The starting design is an antibody Fv modelled against a DUF1918 domain-containing protein from an unclassified Amycolatopsis.

Starting design: VH: QVQLVQSGAEVKKPGSSVKVSCKASGGSFRRSYIGWVRQAPGQGLEWVGSVIPLFDIINYARKFQGRVTITADKSSNIAYMELTSLRFEDTAVYYCARAALNPIRGGSGYYLDQRYVWGQGTTVTVSS VL: QSALTQPPSASGSPGQSVTISCTGTYNDVVNIEFISWYQQHAGKVPKLMIFEVSKRPSGVPDRFSGSKSGNTASLTVSGLQAEDEADYYCSSFDFSELRLVFGGGTKLTVL

Target: MHAQPGDWLVVKGVRLDLPEQRGRIVATGKPDGSPPFTVRWLADDRVTTVFPGSDAVVLTETEIAEQDRKERSRFERLRALRRAKRGAHDART

Predicted starting complex, target first:
Amino acid sequence: MHAQPGDWLVVKGVRLDLPEQRGRIVATGKPDGSPPFTVRWLADDRVTTVFPGSDAVVLTETEIAEQDRKERSRFERLRALRRAKRGAHDART
Amino acid sequence: QVQLVQSGAEVKKPGSSVKVSCKASGGSFRRSYIGWVRQAPGQGLEWVGSVIPLFDIINYARKFQGRVTITADKSSNIAYMELTSLRFEDTAVYYCARAALNPIRGGSGYYLDQRYVWGQGTTVTVSS
Amino acid sequence: QSALTQPPSASGSPGQSVTISCTGTYNDVVNIEFISWYQQHAGKVPKLMIFEVSKRPSGVPDRFSGSKSGNTASLTVSGLQAEDEADYYCSSFDFSELRLVFGGGTKLTVL
């Protein structure tokens, strides 16, 4: 696992019922970009030294933006399907 | 609560060695950063080295490289610091200090919680 | 030379406020967000007063406060009392070497 300052640490989690946690990687412990990392957590703005686990990934700013775009696209598709289903119901009545 | 109890005071001759112990109770010994810090009479605090038992990560201050050995016994929850080839200027109080490696909520990684708890100190006197 | 610079001494009268500075060359390795402050009375173990710049451990009076501005962290002791006379150390953490870093210490005298 390697990172640069400005990348994101995304902790997927070992529990399926918990949301992923994101933190901005402020600095890396070694010049080659390997852990530990100094991370500013999105949720509470706390800065900590992090030893990441196997459930974490490093994403660039571009990769985070792409992930968010895909999630918005999926959400809009589901909303459109629900509107179409309501419209078909109303036309029958 | 975490407590650190260190071994008793020692009087040593120049050229000999000393091994100071730091027994942790309460909390997880394995998930700890344990730092060794010394203070010579009338002087400030000086980092000697550290161990993280979970990862077997050990670091030494450059000044002590080659003379210091830090180990951790996970079965007894005791960290050790051994300093060899003792000199008069090694006369100091030697402290262990512990910070938790807390699990990231719902994850498998850890973060360092830098609220250090200190042992009572071990006075090492080097005299002829 | 210490990476964290403190004045060697500070003084104040009872009831006044005193601020002790901790100036460093903070960079990717030594982060100001890791600043802690310790109080040490003569012959005693250092006591953690402030961590993560401004947070107080349980049992530390709120007249002890921490702050930062630019490259300087500060400890402020308000309502100064005789028992506040002690040595004060700032500390940070070098996360690349996993090393505790200490300032040179400040002797606080209550006049």

Every structure and outcome here is a computed prediction, not a measurement. Numbering runs sequentially along each chain and follows no antibody scheme. Binder residues carry VH or VL, and residues without that prefix belong to the target.

CDR-H3 lies along a target strand, with VH Tyr110 and VH Leu112 making backbone hydrogen bonds to Phe51 and Thr49. Its tip reaches the loops holding Val14, Ser54 and Asp55. VH Ile52, VH Phe55, VH Leu101 and VL Leu98 gather around Phe51. Elsewhere, VL Phe95 rests on the surface around Ala27 and Phe37, CDR-L1 covers Val47, and VL Glu52 pairs with Arg46.

The first mutant is VH S108N, in CDR-H3, where the serine hydrogen-bonds to Asp55 and the backbone of Ser54. The predicted outcome for engagement of the target is an improvement. Asparagine gives up the bonds to Asp55, but it bonds to both the backbone and side chain of Ser54 and lies against Gly53. Its longer amide probably fits this loop better. This mutant becomes the running best.

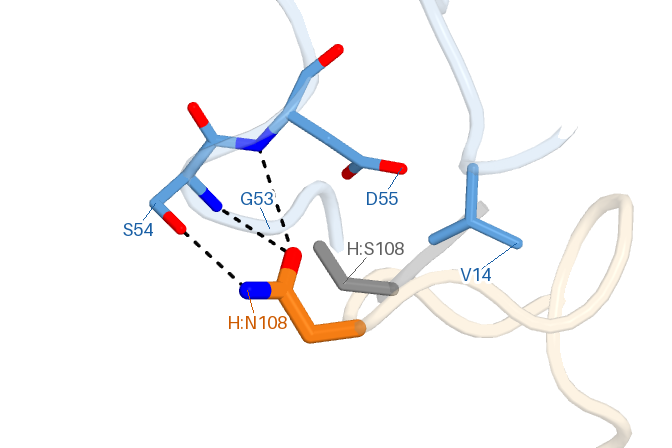
VH S108N beside Val14, Gly53, Ser54 and Asp55, with the old side chain in gray, the new one in orange and target residues in blue. Throughout, dashed lines are the polar contacts of just the one model drawn; the text goes by what most predictions agree on, which may be fewer bonds.

VL D28E/N31S changes two CDR-L1 residues: an aspartate resting against Val26 and an asparagine grazing Thr38 and Val47. In summary, the pair is computed to be a neutral change. Neither new residue keeps a steady contact, while VL Glu33 gains a salt bridge to Arg40 and VL Ser96 settles against Gly29. The gains and losses may cancel, and the edits are not kept.

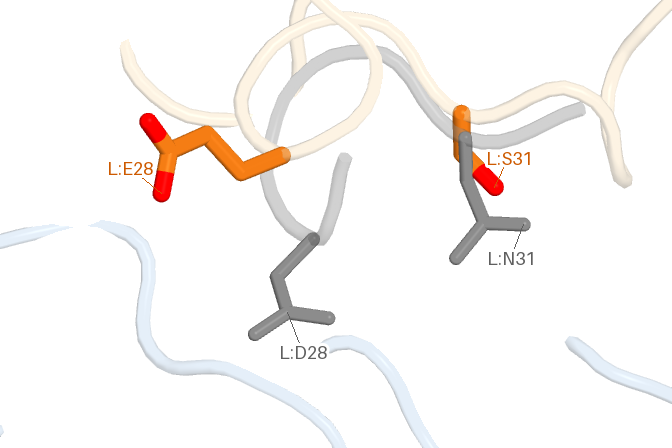
VL D28E/N31S, with the old binder laid onto the new pose and no target residue near enough to draw.

VL N31T alone replaces that same asparagine at the edge of Thr38 and Val47. Predicted binding is about flat against the running best, which stays as it is. Threonine finds no lasting contact, and VL Asp28 leaves Val26. Salt bridges appear from VH Asp113 to Arg46 and from VL Glu33 to Arg40, and VL Ser96 meets Gly29. Surface salt bridges often gain little because their charges must shed water, which may apply here.

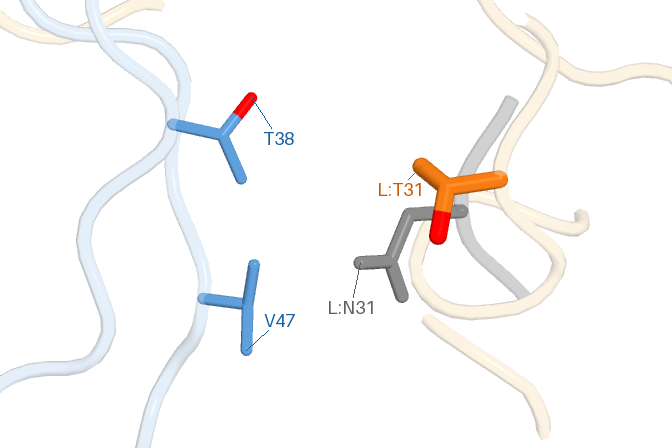
VL N31T near target Thr38 and Val47.

VL F95Y adds a hydroxyl to the CDR-L3 ring that lies across Ala27 to Gly29, Pro36 to Thr38, and Thr49. Introducing it sharply decreases predicted affinity, and it is dropped. The complex can no longer be modelled reliably, so the new contacts are unknown. Plausibly, this patch offers the hydroxyl neither room nor a hydrogen-bond partner.

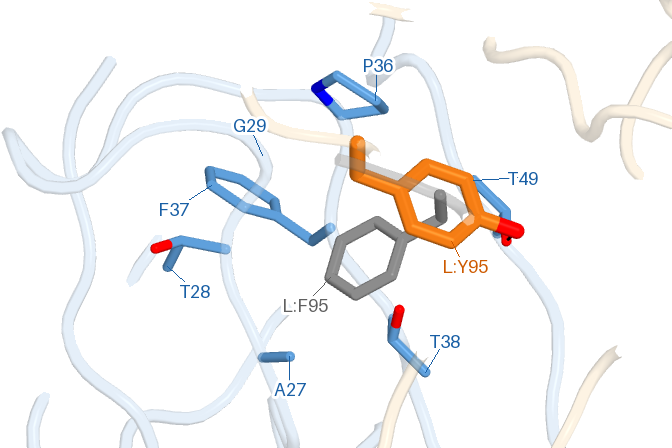
VL F95Y among target Ala27 to Gly29, Pro36 to Thr38, and Thr49.

VH G109V puts a branched side chain on a CDR-H3 glycine that skims Phe51, Pro52, Gly53 and Asp55. The computed outcome is a large loss, so glycine stays. No dependable binding pose emerges. Glycine allows close approach and backbone angles that valine resists, and either could matter right beside the strand pairing.

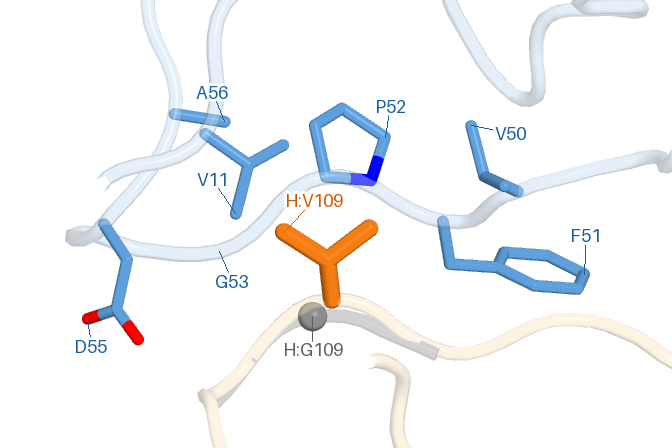
VH G109V with target Val11, Val50 to Gly53, Asp55 and Ala56.

VL L98T alters the CDR-L3 leucine that presses on Phe51. The prediction amounts to a setback, and leucine is retained. The mutant's placement is uncertain, but a shorter, more polar threonine would probably cover the aromatic ring less well.

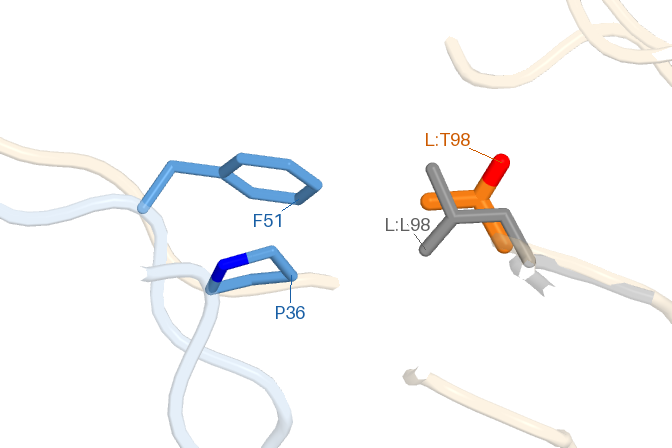
VL L98T beside target Pro36 and Phe51.

VH G107Y/VL E52D changes a CDR-H3 glycine lightly touching Val14 and Asp55, along with the CDR-L2 glutamate paired with Arg46. Modelled binding falls far below the running best, and neither edit is kept. The binder has no convincing pose. Tyrosine might crowd the loop tip, or the shorter aspartate might miss Arg46, but the two effects cannot be separated.

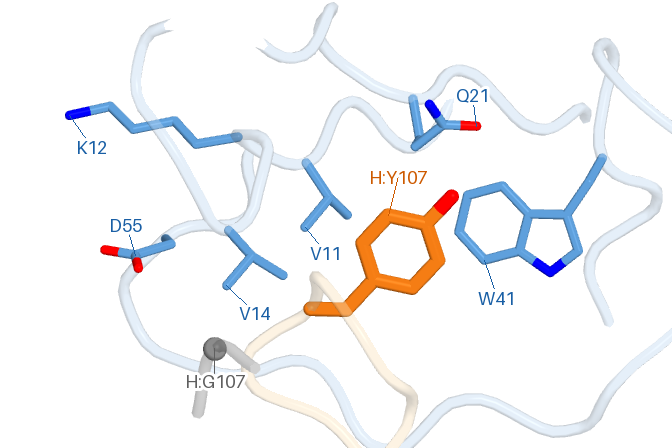
VH G107Y with target Val11, Lys12, Val14, Gln21, Trp41 and Asp55.

VH N108Q/L112F lengthens the amide that engages Gly53 and Ser54 and enlarges the residue whose backbone pairs with Thr49. Introducing both greatly decreases expected affinity, so they are discarded. The pose is again unreliable. Glutamine could overshoot Ser54, or phenylalanine could disturb the strand pairing.

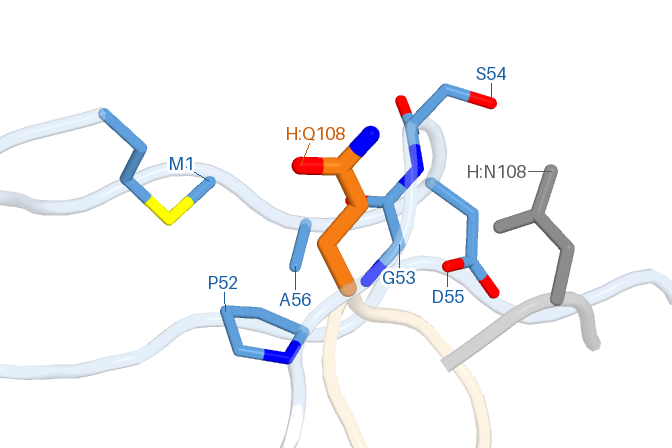
VH N108Q, laid onto the earlier design's pose, with target Met1 and Pro52 to Ala56.

VL F95I replaces the ring spanning Ala27 to Gly29, Pro36 to Thr38, and Thr49 with a branched aliphatic group. The predicted outcome for engagement is a large improvement. Isoleucine holds Ala27, Thr28, Gly29, Phe37 and Thr49 while releasing Pro36 and Thr38, and VH Arg105 stops packing against Gln21. Lost contacts do not explain a gain, but together with the tyrosine result this suggests that the patch prefers a compact nonpolar side chain. The edit joins VH S108N in the running best.

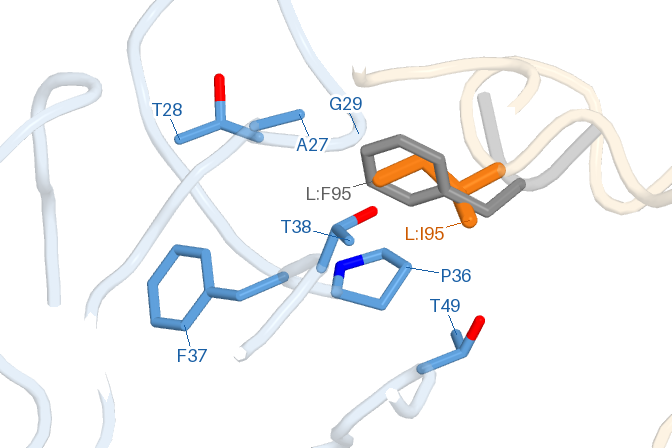
VL F95I among target Ala27 to Gly29, Pro36 to Thr38, and Thr49.

VL F34D puts a charge in place of the CDR-L1 ring lying on Val47 and Thr48. Overall, the computed change is neutral, and it is not carried forward. Aspartate only grazes Val47, while VL Ile95 picks up Pro36. The ring apparently contributes less than its contacts suggest.

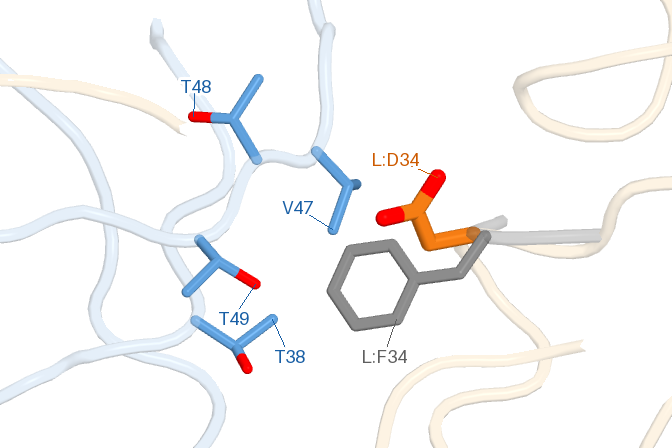
VL F34D near target Thr38, Val47, Thr48 and Thr49.

VH G107S/D113E edits two CDR-H3 residues: the glycine brushing Gly13, Val14 and Asp55, and an aspartate just reaching Arg46. With these edits, predicted binding rises above the running best. Serine hydrogen-bonds to Asp55, whereas glutamate remains at the fringe of Arg46. A small hydroxyl donating to a carboxylate is an attractive explanation, though neither edit is tested alone. Both enter the running best.

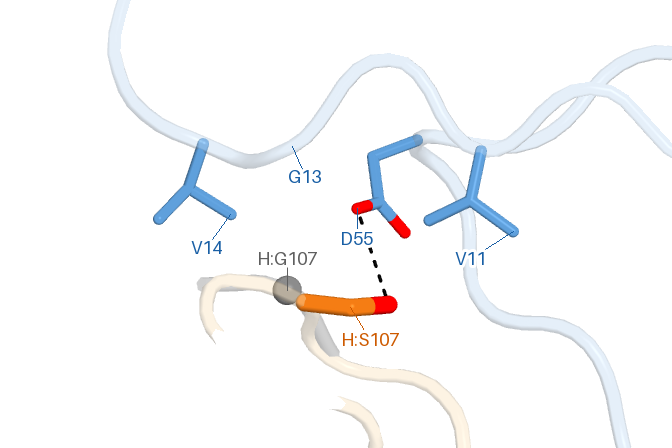
VH G107S with target Val11, Gly13, Val14 and Asp55.

VH L101E/G109Y changes a CDR-H3 leucine seated on Phe51 and the glycine skimming Phe51 to Gly53 and Asp55. Introducing the pair steeply lowers predicted affinity, and it is set aside. No trustworthy pose remains. A charge in the nonpolar cluster and a ring at the glycine are both plausible causes, the latter in line with the earlier valine result.

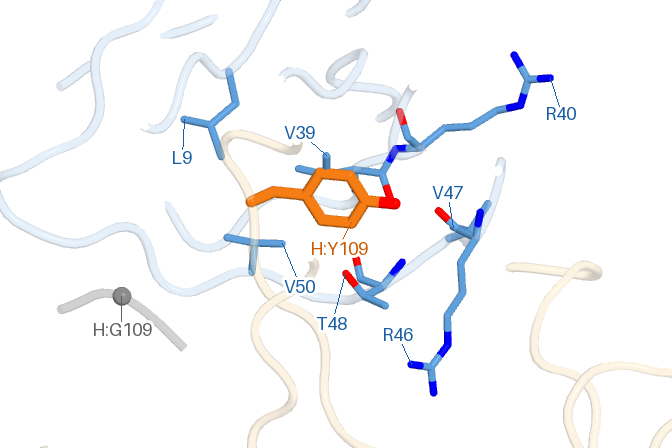
VH G109Y, laid onto the earlier design's pose, with target Leu9, Val39, Arg40, Arg46 to Thr48, and Val50.

VH S107Q/N108H replaces the serine bonded to Asp55 and the asparagine engaging Gly53 and Ser54. The modelled outcome is a large loss, leaving the running best unchanged. Glutamine merely brushes Val14 and Asp55, and histidine leans on Gly53 and Asp55 without bonding to Ser54. Although VH Ile104 gains Val11, the backbone hydrogen bonds from VH Arg105 to Gln21 and from VH Gly106 to Val14 disappear. The bulkier pair seems to unseat the loop tip.

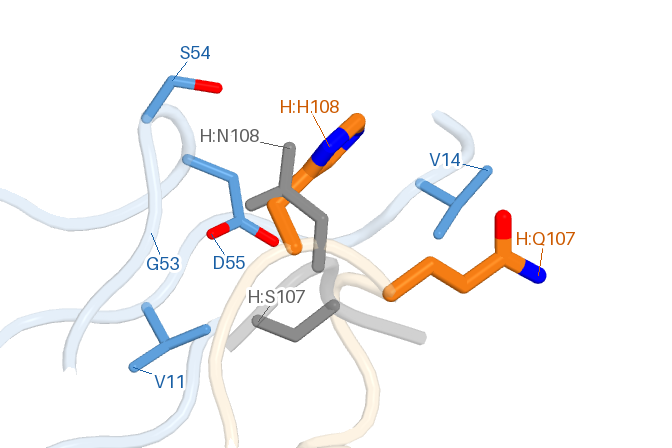
VH S107Q/N108H beside target Val11, Val14, Gly53, Ser54 and Asp55.

VH S107T adds a methyl group to the serine that bonds to Asp55. In sum, it is a predicted setback, and serine stays. Threonine keeps that bond and touches Val11, and the backbone of VH Asn108 gains a bond to Asp55. These contacts do not account for the loss, though branching so near the backbone may strain the turn.

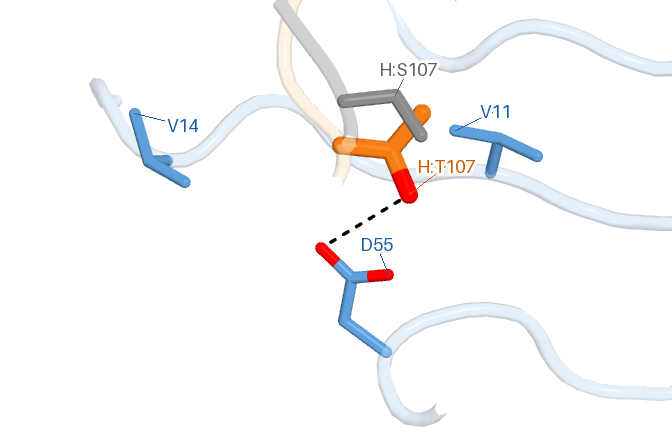
VH S107T with target Val11, Val14 and Asp55.

VH G109H/VL S96Q changes the glycine bordering Phe51 to Gly53 and Asp55, plus a CDR-L3 serine in faint contact with Gly29. Computed binding is far down against the running best, so neither is adopted. Histidine contacts Val11, Pro52, Gly53 and Ala56 and bonds to the Gly53 backbone, while glutamine rests on Gly29. VH Ile104 gains Val11 and Val50, but VH Arg105 trades its bond with Gln21 for one to the Pro19 backbone. VH Gly106 and VH Ser107 lose their bonds to Val14 and Asp55. Making room for histidine probably displaces the loop, although the VL edit may contribute.

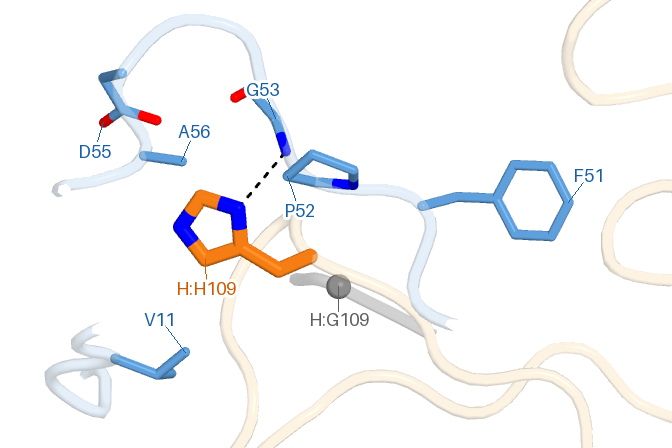
VH G109H with target Val11, Phe51 to Gly53, Asp55 and Ala56.

VH F55M/VL K55Q swaps a CDR-H2 ring touching Phe51 and a CDR-L2 lysine close to the like charge of Arg46. Introducing them leaves predicted affinity essentially unchanged, and they are not kept. Methionine still covers Phe51, and glutamine makes no steady contact. A flexible nonpolar group seems able to stand in for the ring, and removing the charge brings no evident benefit in this pair.

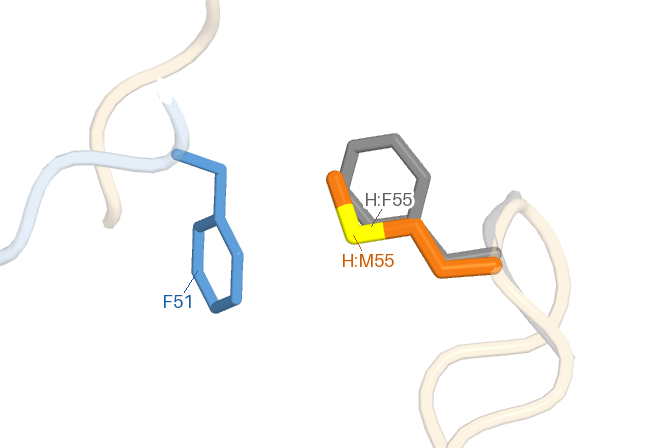
VH F55M beside target Phe51.

VH I104T/VL S96G alters the CDR-H3 isoleucine resting on Trp41 and the serine grazing Gly29. The expected outcome for engagement is a loss, and the pair is dropped. Threonine only skims Gln21 and Trp41, while glycine stays in faint contact with Gly29. Reduced nonpolar packing against the tryptophan is a likely cause, but a more flexible CDR-L3 could also play a part.

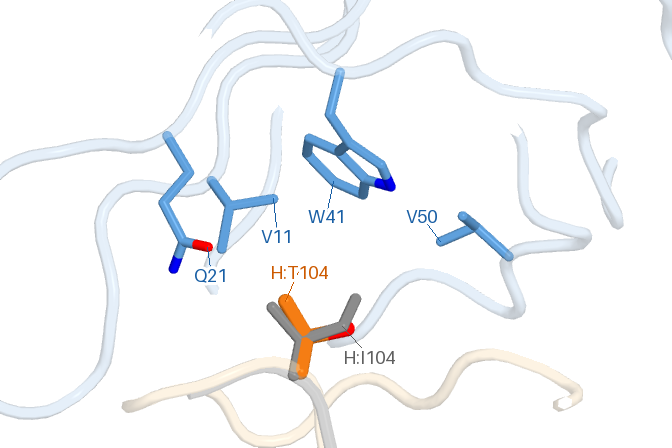
VH I104T near target Val11, Gln21, Trp41 and Val50.

VH Y110W enlarges the CDR-H3 residue whose backbone pairs with Phe51. The prediction comes to a neutral change, and tyrosine stays. Tryptophan preserves the same hydrogen bond, which suggests that the backbone matters more here than the choice of ring.

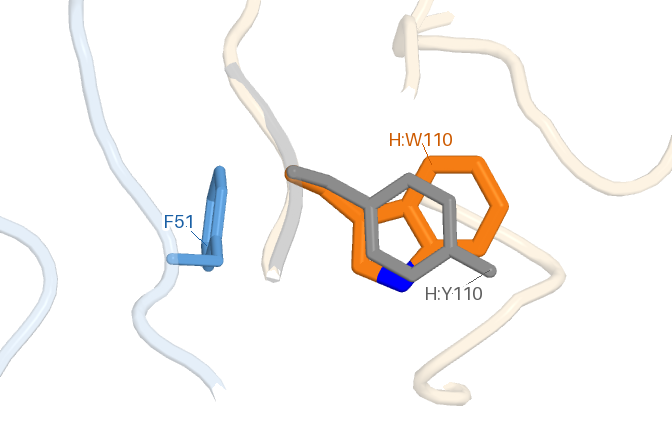
VH Y110W beside target Phe51.

The best design overall carries VH G107S/S108N/D113E and VL F95I. It is predicted to engage the target far better than the starting design, and its interface is modelled with confidence.

Final design: VH: QVQLVQSGAEVKKPGSSVKVSCKASGGSFRRSYIGWVRQAPGQGLEWVGSVIPLFDIINYARKFQGRVTITADKSSNIAYMELTSLRFEDTAVYYCARAALNPIRGSNGYYLEQRYVWGQGTTVTVSS VL: QSALTQPPSASGSPGQSVTISCTGTYNDVVNIEFISWYQQHAGKVPKLMIFEVSKRPSGVPDRFSGSKSGNTASLTVSGLQAEDEADYYCSSFDISELRLVFGGGTKLTVL

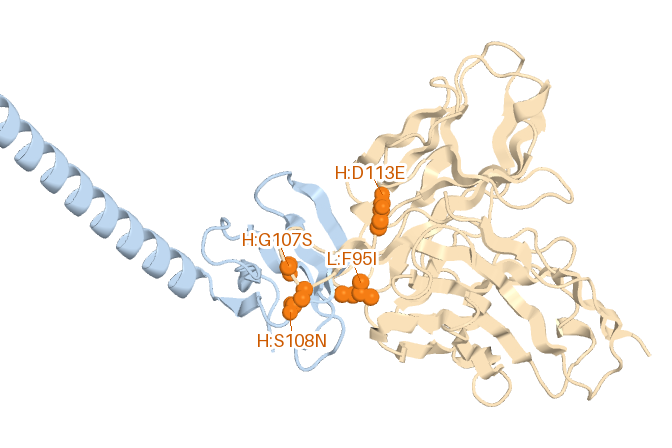
The final complex, with the target in pale blue, the binder in pale orange and the side chains that differ from the start as orange spheres.

The predictions favor a binder whose CDR-H3 backbone pairs with Thr49 and Phe51 and whose tip keeps its backbone bonds to Val14 and Gln21. That tip does best with small polar side chains: serine at VH 107 for Asp55 and asparagine at VH 108 for Ser54, followed by glycine at VH 109. They also favor a compact nonpolar isoleucine at VL 95 against Ala27 to Gly29, Phe37 and Thr49. Nonpolar cover is preferred for Phe51, most clearly from VL Leu98, and probably for Trp41 from VH Ile104. The edits tried in CDR-L1 and at VH 55, VH 110 and VL 55 make little difference.

The predictions argue against replacing VH Gly109, adding branching or bulk at VH 107, and putting tyrosine at VL 95 or polar groups around Phe51. Going larger than asparagine at VH 108 also looks unfavorable, though that evidence comes only from paired edits. Extra contacts are not favored when they cost the hydrogen bonds that seat CDR-H3.